A nanobody against a VRR-NUC domain-containing protein

A tryptophan on a beta strand marks the site studied here on the target, a VRR-NUC domain-containing protein. Helices flank the strand, offering both hydrophobic and charged side chains. All structures and effects are computed by a structure prediction model, and nothing is measured in the laboratory.

Target sequence: MALPGGKAISTVRINMAEPIIRESKVEKRCCEYAQGRGWWVSKFTAPGKKAVPDRVLIRGGIVLFIEFKRPGEEPTAQQYHRHKEMRKAGANVTWVDNFADFKNYIIAFE

Starting nanobody: QVQLVESGGGLVQPGGSLRLSCAASGFTFSDEWMYWVRQAPGKGPEWLSHMNPDGGAKKYTDSVKGRFTISRDNAKNTLYLQMNSLKPDDTAVYYCVALDERSGAKFYWGQGTQVTVSS

In silico complex, binder last:
């Protein structure tokens, strides 16, 4: 779709060849930062349990579970319930929608 | 509005004991992880201990393990730190810190209480 030497009136059709990326830019930046500080970072799943946090982070015997949201989003009611359940069982669980809060949180456990 | 008010600090001789209290208001205390943090003169904050909402999980940094005990009374919205076998190196301002679950990973700090361990 090249328009050399010509002005296109409407070439605004964007090919949707790439899949929709579910991982937010916040999550990617946070995970890369944590990895650079020596945290082991992985996606977290729990077969048979819905709404678990997105990631588990491990360093020096400390295990953190973190749900990542787009800026301005909050966890769903089901996620809040699951997080509360896991916290009562002794897990370090929280959520973030921005890098600054994430940075402050993981540093508190280093 | 979250408020955390520490008390129980003071001057104590090496080997002595103190019990710090933190009165909490403005959030559902029984739902939240709670933390003790201290800051000695000229040093950065040291995260000493934390515990989960029902008290079943507690963690301590190595420098205080075996000497300090974190506890909470959810009926009184109060967090405690029992400090035994105090050393001059324990001299610091001690802060009560909370996460507000609805705000995510945001920490709220009290004003602090001074602990001084000196002959």
């Amino acid at each position: 779709m090249a328009l050399p030497g010509g002005k296109a009136i409407s070439t605004v059709r964007i090919n949707m060849a790439e899949p929709i990326i579910r991982e937010s830019k916040v999550e990617k930046r946070c995970c890369e930062y944590a990895q650079g500080r020596g945290w082991w970072v992985s996606k977290f799943t729990a077969p048979g349990k819905k709404a678990v946090p997105d990631r588990v982070l491990i360093r020096g015997g400390i295990v953190l579970f973190i749900e990542f949201k787009r800026p301005g989003e909050e966890p769903t009611a089901q996620q809040y319930h699951r997080h509360k359940e896991m916290r009562k069982a002794g897990a370090n669980v929280t959520w973030v929608d921005n890098f600054a809060d994430f940075k402050n949180y993981i540093i508190a456990f280093e | 509005q979250v408020q955390l008010v520490e008390s129980g600090g003071g001057l104590v001789q090496p080997g002595g004991s103190l019990r710090l209290s933190c009165a909490a208001s403005g959030f559902t205390f029984s739902d939240e992880w709670m933390y003790w943090v201290r800051q000695a003169p000229g040093k950065g904050p040291e995260w000493l201990s934390h515990m989960n909402p029902d008290g079943g999980a507690k963690k301590y940094t190595d420098s205080v393990k075996g000497r300090f005990t974190i506890s909470r009374d959810n009926a009184k919205n109060t967090l405690y730190l029992q400090m035994n076998s105090l050393k001059p190196d324990d001299t610091a301002v001690y802060y009560c810190v909370a996460l507000d679950e609805r705000s995510g990973a945001k920490f709220y700090w009290g004003q602090g209480t001074q602990v001084t361990v000196s002959s």

Numbering is sequential along each chain and follows no antibody scheme. Mutations are always in the binder, and each round is compared with the incumbent, the best design so far.

Round 1. The mutations are W33I in CDR1, and L99G and G104H in CDR3. W33 rests on target R87, G90, A91 and N92 and hydrogen-bonds to the A91 backbone. L99 packs against target Y105, while G104 grazes target T94 and W95. The set is predicted to be strongly deleterious and is dropped. No reliable pose emerges. Shrinking two hydrophobic contacts is a plausible cause, although the histidine may also contribute.

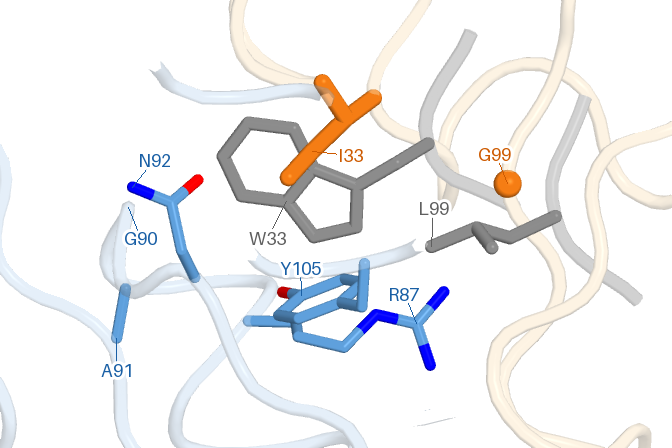
W33I and L99G near target R87, N92 and Y105, with old side chains gray, new ones orange and target residues blue. These views use one predicted model apiece and draw its polar contacts as dashes; only those that persist from model to model count as bonds in the text.

Round 2. N52S in CDR2 accompanies R102M and G104I in CDR3. N52 lightly touches target R87, K88 and G90, R102 packs against target Y80, and G104 lies beside the strand. Binding is predicted to weaken sharply, so the starting design stays. The model cannot place the variant with confidence. A branched side chain may not fit where glycine sat, but the three effects cannot be separated.

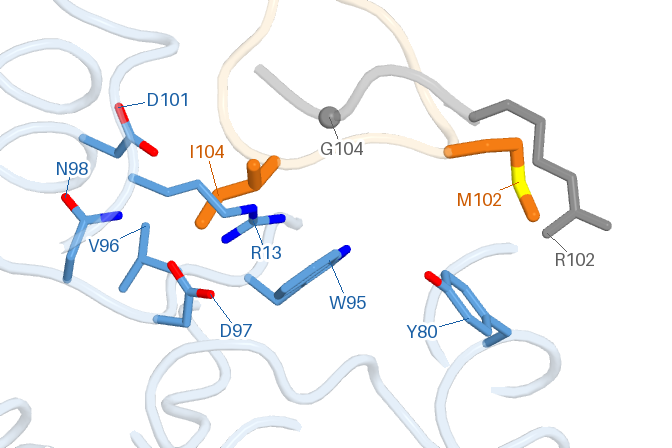
G104I and R102M near target Y80, W95 and D101.

Round 3. W33V is combined with S103G and A105I. W33 covers the target patch around N92, and S103 brushes target W95. A105 packs against target T94 and Y105 and forms backbone hydrogen bonds with T94 and W95. The combination is predicted to diminish binding greatly and is discarded. With no dependable pose, both the loss of the indole and crowding at binder position 105 remain possible explanations.

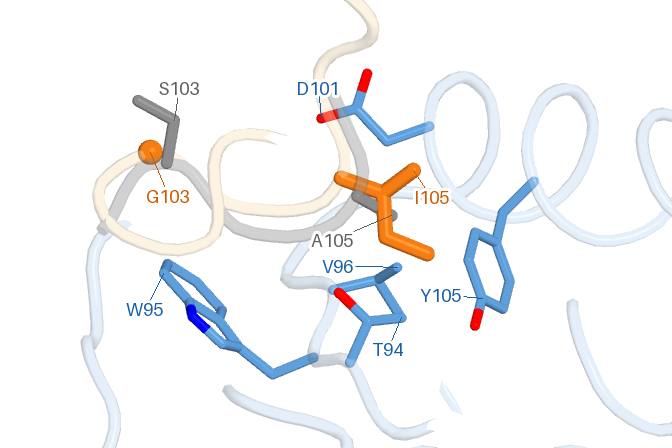
A105I and S103G on the earlier design's pose, near target T94, W95 and Y105.

Round 4. This round changes CDR3 with E101D, S103N and F107W. E101 forms a salt bridge with target R87 and a backbone hydrogen bond to target W95, which S103 also skims. F107 lies against target Y105 and A108. The changes are predicted to be highly deleterious and are not kept. The complex is left uncertain. Aspartate retains the charge but may lack the reach, and tryptophan may be too large against the helix.

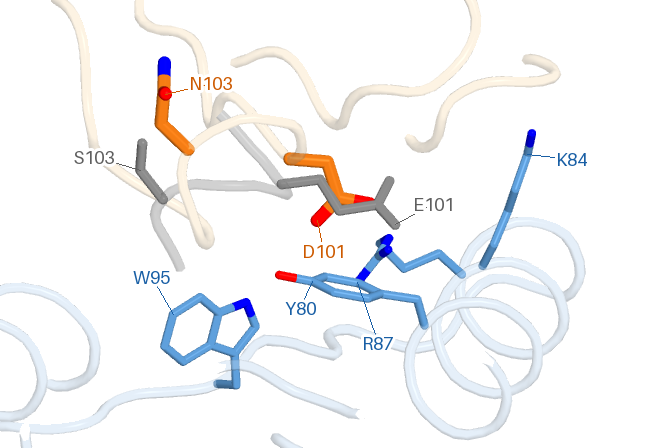
E101D and S103N on the earlier design's pose, near target Y80, R87 and W95.

Round 5. D31N in CDR1 joins S103R and G104N. D31 forms a salt bridge with target K84, whereas the other two residues have only marginal contact with the strand. The variant is predicted to weaken binding severely, and the incumbent stands. No credible binding mode is found. The loss of a charge pair and added bulk at the CDR3 tip could each be responsible.

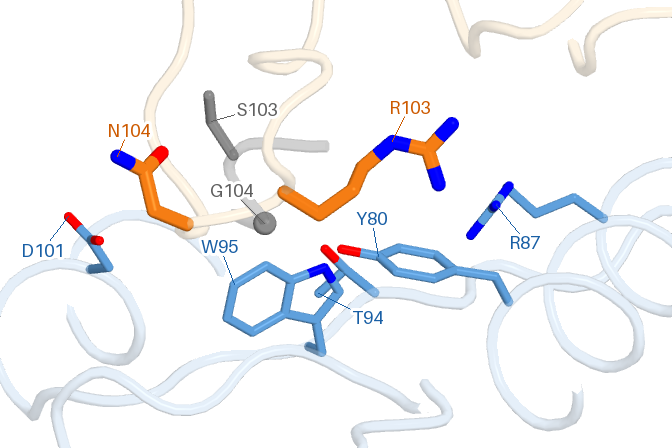
S103R and G104N on the earlier design's pose, near target R87, T94 and W95.

Round 6. The single mutation D54W replaces a CDR2 aspartate that only grazes target K88. It is predicted to be beneficial, and the variant becomes the incumbent. W54 packs against K88. An indole can lie along the aliphatic stem of a lysine, which probably offers more here than the glancing contact of the acid.

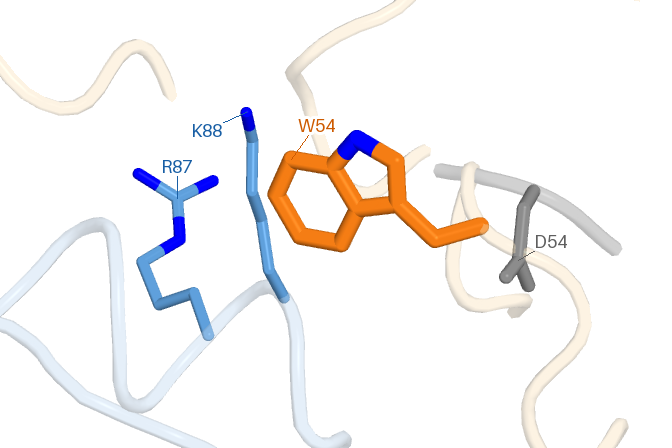
D54W near target R87 and K88, with the old binder laid onto the new pose.

Round 7. The mutations are G56S, R102A and S103A. G56 in CDR2 has no persistent target contact, R102 packs against target Y80 and hydrogen-bonds to it through the backbone, and S103 skims target W95. Together they are predicted to strengthen binding, and all three are carried forward.

The pose shifts. The A102 backbone now hydrogen-bonds to W95, A103 still skims that residue, and S56 remains free of steady contact. Binder W54 gains packing on target G90, L99 reaches target F109, and K59 hydrogen-bonds to the target E110 backbone. The binder loses the D31 salt bridge to K84, Y35 packing on F109 and W47 packing on A108. Smaller side chains may let CDR3 settle along the strand, though no single mutation can be credited.

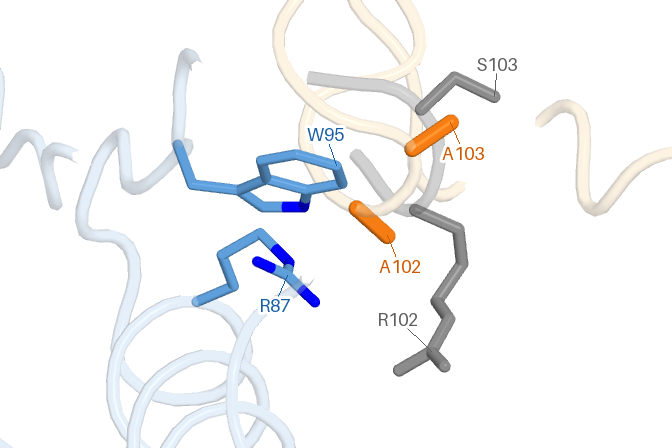
R102A and S103A near target R87 and W95, with the old binder laid onto the new pose.

Round 8. A102M, A105E and F107L all fall in CDR3. The backbones of A102 and A105 bond to target W95 and T94, respectively. A105 also packs against target T94 and Y105, and F107 against target N104, Y105 and A108. This trio is predicted to be strongly deleterious and is set aside. The model offers no trustworthy pose. A carboxylate in the close-packed alanine position is likely to be costly, as may be the loss of the aromatic ring.

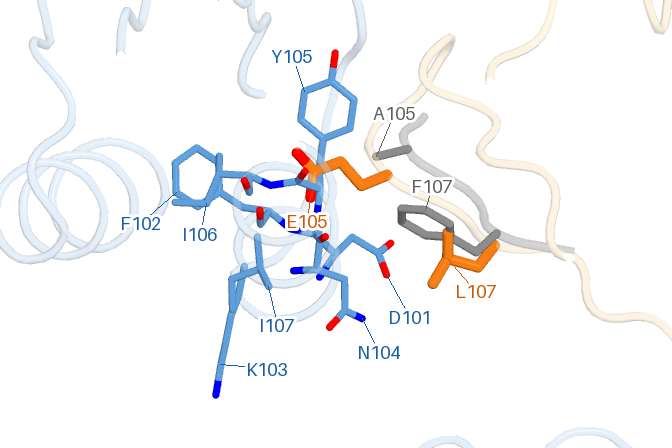
A105E and F107L on the earlier design's pose, near target D101, N104 and Y105.

Round 9. E32F in CDR1 is tested with W54S and K58A in CDR2. W54 packs against target G90, while E32 and K58 make no steady contact. The set is predicted to boost binding and yields a new incumbent. None of the new residues touches the target consistently, but binder E101 gains a hydrogen bond to the target V93 backbone. The effect may be indirect, since contacts at the mutated positions do not explain it. The tryptophan from round 6 appears dispensable in this background.

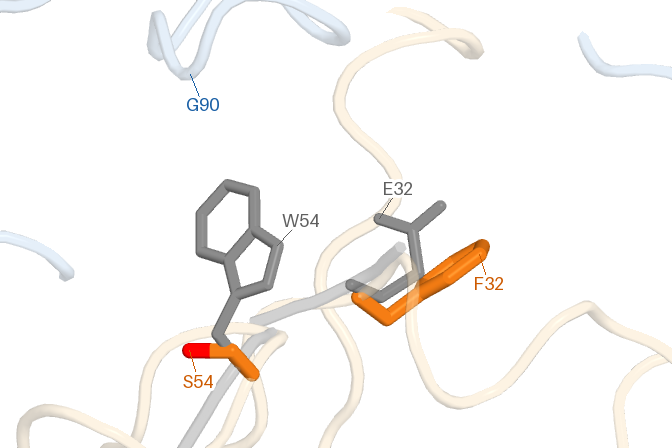
W54S and E32F, with target G90.

Round 10. K59N and A103W replace a CDR2 lysine bonded to the target E110 backbone and an alanine that brushes target W95. The pair is predicted to weaken binding and is not adopted. N59 has no lasting contact, while W103 packs against target Y80. The new aromatic contact may fail to offset the lost hydrogen bond, or its bulk may itself disturb the loop.

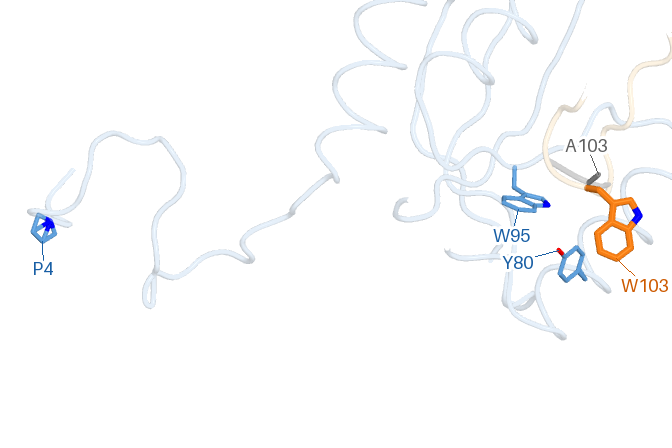
A103W near target P4, Y80 and W95.

Round 11. L99W and G104R enlarge two CDR3 residues. L99 sits against target Y105 and F109, and G104 lightly touches target T94, W95 and D101. Binding is predicted to diminish steeply, leaving the incumbent in place. No pose is well defined. Although arginine could in principle pair with target D101, there may be too little room for one or both side chains.

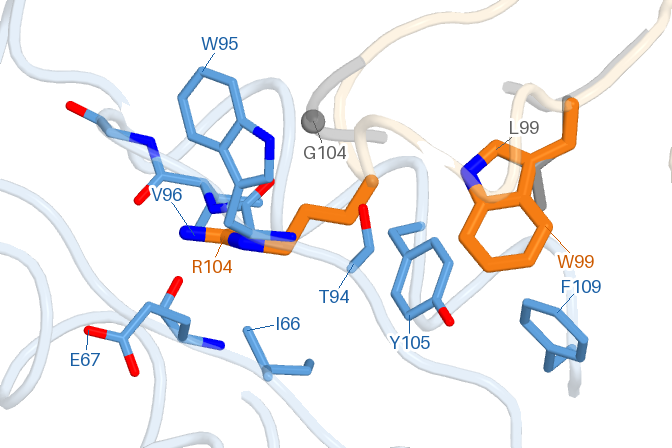
G104R and L99W on the earlier design's pose, near target W95, Y105 and F109.

Round 12. F27M in CDR1 accompanies L99M and A105K. F27 has no steady target contact, L99 meets target Y105 and F109, and A105 fits against target T94 and Y105. The mutations are predicted to be highly deleterious and are dropped. The placement of the binder again becomes unreliable. The long, charged lysine is the likeliest misfit, but its effect is not isolated.

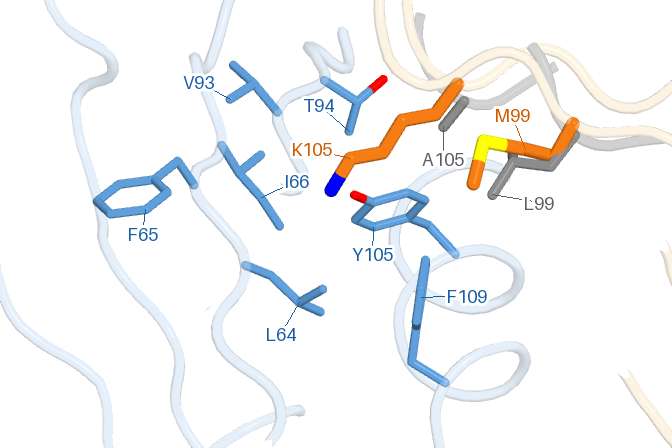
A105K and L99M on the earlier design's pose, near target T94, Y105 and F109.

Round 13. E101H is tested alone. In the incumbent, E101 packs against target N92, V93, T94 and Y105. It hydrogen-bonds to Y105 and the V93 backbone, and its own backbone bonds to T94. The mutation is predicted to weaken binding greatly, so glutamate stays. H101 keeps the bonds to T94 and Y105 and adds packing on target R87, but loses the V93 bond and the packing on T94. With round 4, this suggests that the position needs both the reach and the carboxylate of glutamate.

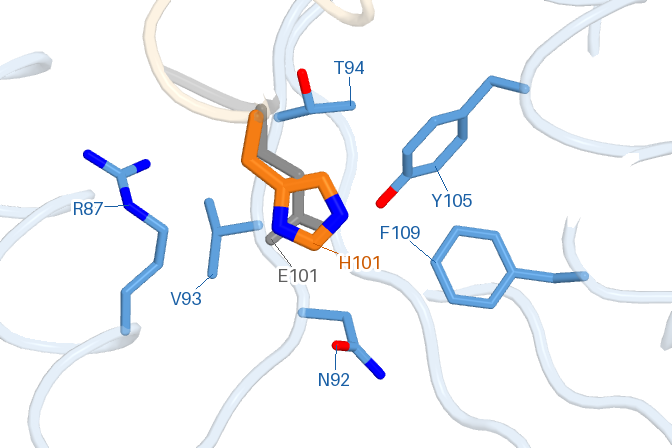
E101H among target R87, N92, V93, T94, Y105 and F109.

Round 14. Y35F in CDR1 and H50S in CDR2 change two residues that hydrogen-bond to the target A108 backbone, with Y35 also packing on A108. The pair is predicted to be beneficial and enters the incumbent. Both bonds disappear: S50 makes no steady contact, while F35 packs against target A108 and F109. This helix end may suit a nonpolar ring better than buried polar groups, although the two mutations are not tested separately.

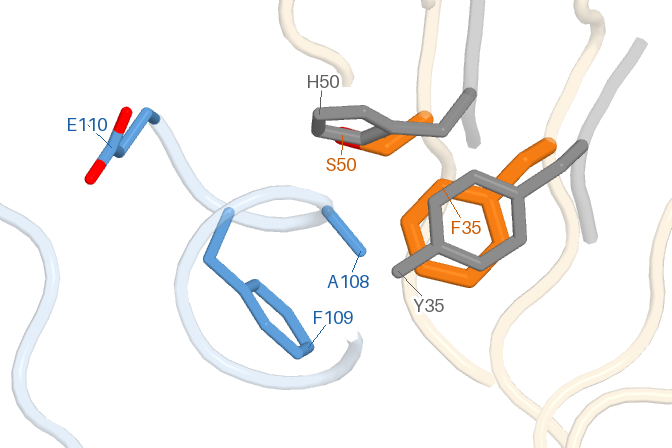
Y35F and H50S near target A108, F109 and E110.

Round 15. A105G removes only the methyl group of the alanine that packs against target T94 and Y105. It is predicted to diminish binding sharply and is not retained. G105 keeps the backbone hydrogen bond to T94 but loses both packing contacts. The methyl probably fills a small recess, and glycine may also loosen the loop.

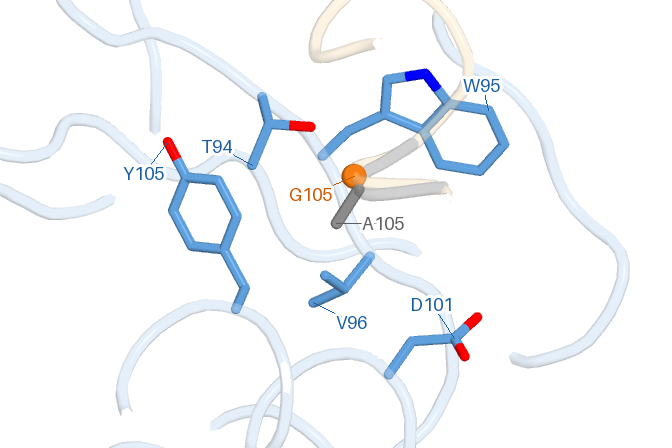
A105G near target T94, W95 and Y105.

Round 16. The mutations are L99F, G104L and A105V. L99 contacts target Y105 and F109, G104 skims target T94, W95 and D101, and A105 lies against target T94 and Y105. The set is predicted to be strongly deleterious, and the incumbent is unchanged. The model settles on no convincing pose. All three replacements are larger, so crowding is a reasonable inference.

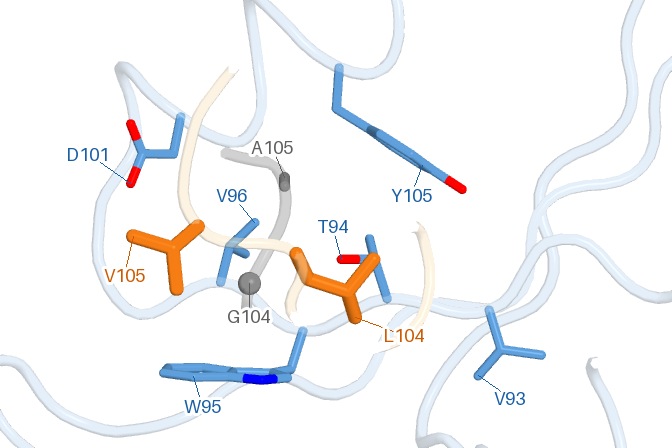
A105V and G104L on the earlier design's pose, near target T94, W95 and Y105.

The best design is the one from round 14, carrying E32F, Y35F, H50S, D54S, G56S, K58A, R102A and S103A. Its interface is modelled with confidence, and it is predicted to bind far more strongly than the starting nanobody.

Final sequence: QVQLVESGGGLVQPGGSLRLSCAASGFTFSDFWMFWVRQAPGKGPEWLSSMNPSGSAAKYTDSVKGRFTISRDNAKNTLYLQMNSLKPDDTAVYYCVALDEAAGAKFYWGQGTQVTVSS

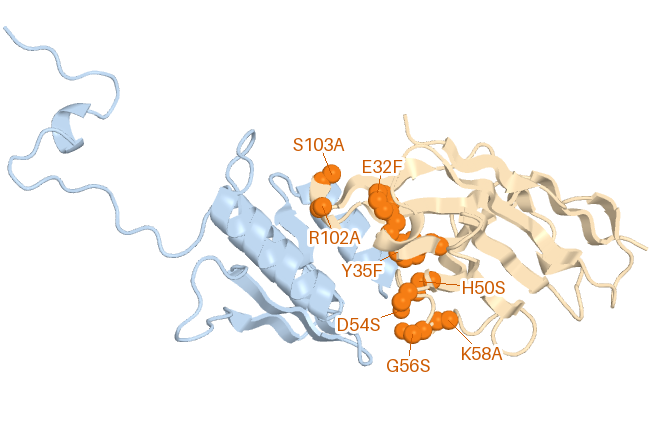
The final complex, with the target pale blue, the binder pale orange and side chains that differ from the start shown as orange spheres.

For this target, the predictions favor a compact CDR3 whose backbone, at binder positions 101, 102 and 105, hydrogen-bonds to target T94 and W95. The clearest side-chain preferences, each supported by a single mutation, are glutamate at 101, bonding to target V93 and Y105, and alanine at 105, fitted against target T94 and Y105. Small residues are favored at 102 to 104.

The target helix bearing Y105, A108 and F109 is best met by hydrophobic side chains, here binder W33, F35, framework W47, L99 and F107, with a small residue at 50. Polar contacts complete the modelled interface: binder W33 bonds to target N92, K59 to the target F109 backbone, and K106 forms a salt bridge with target D101.

The predictions argue against replacing binder E101 or A105. They also disfavor enlarging G104, shrinking W33 and substituting L99 or F107, although that evidence comes only from combined mutations.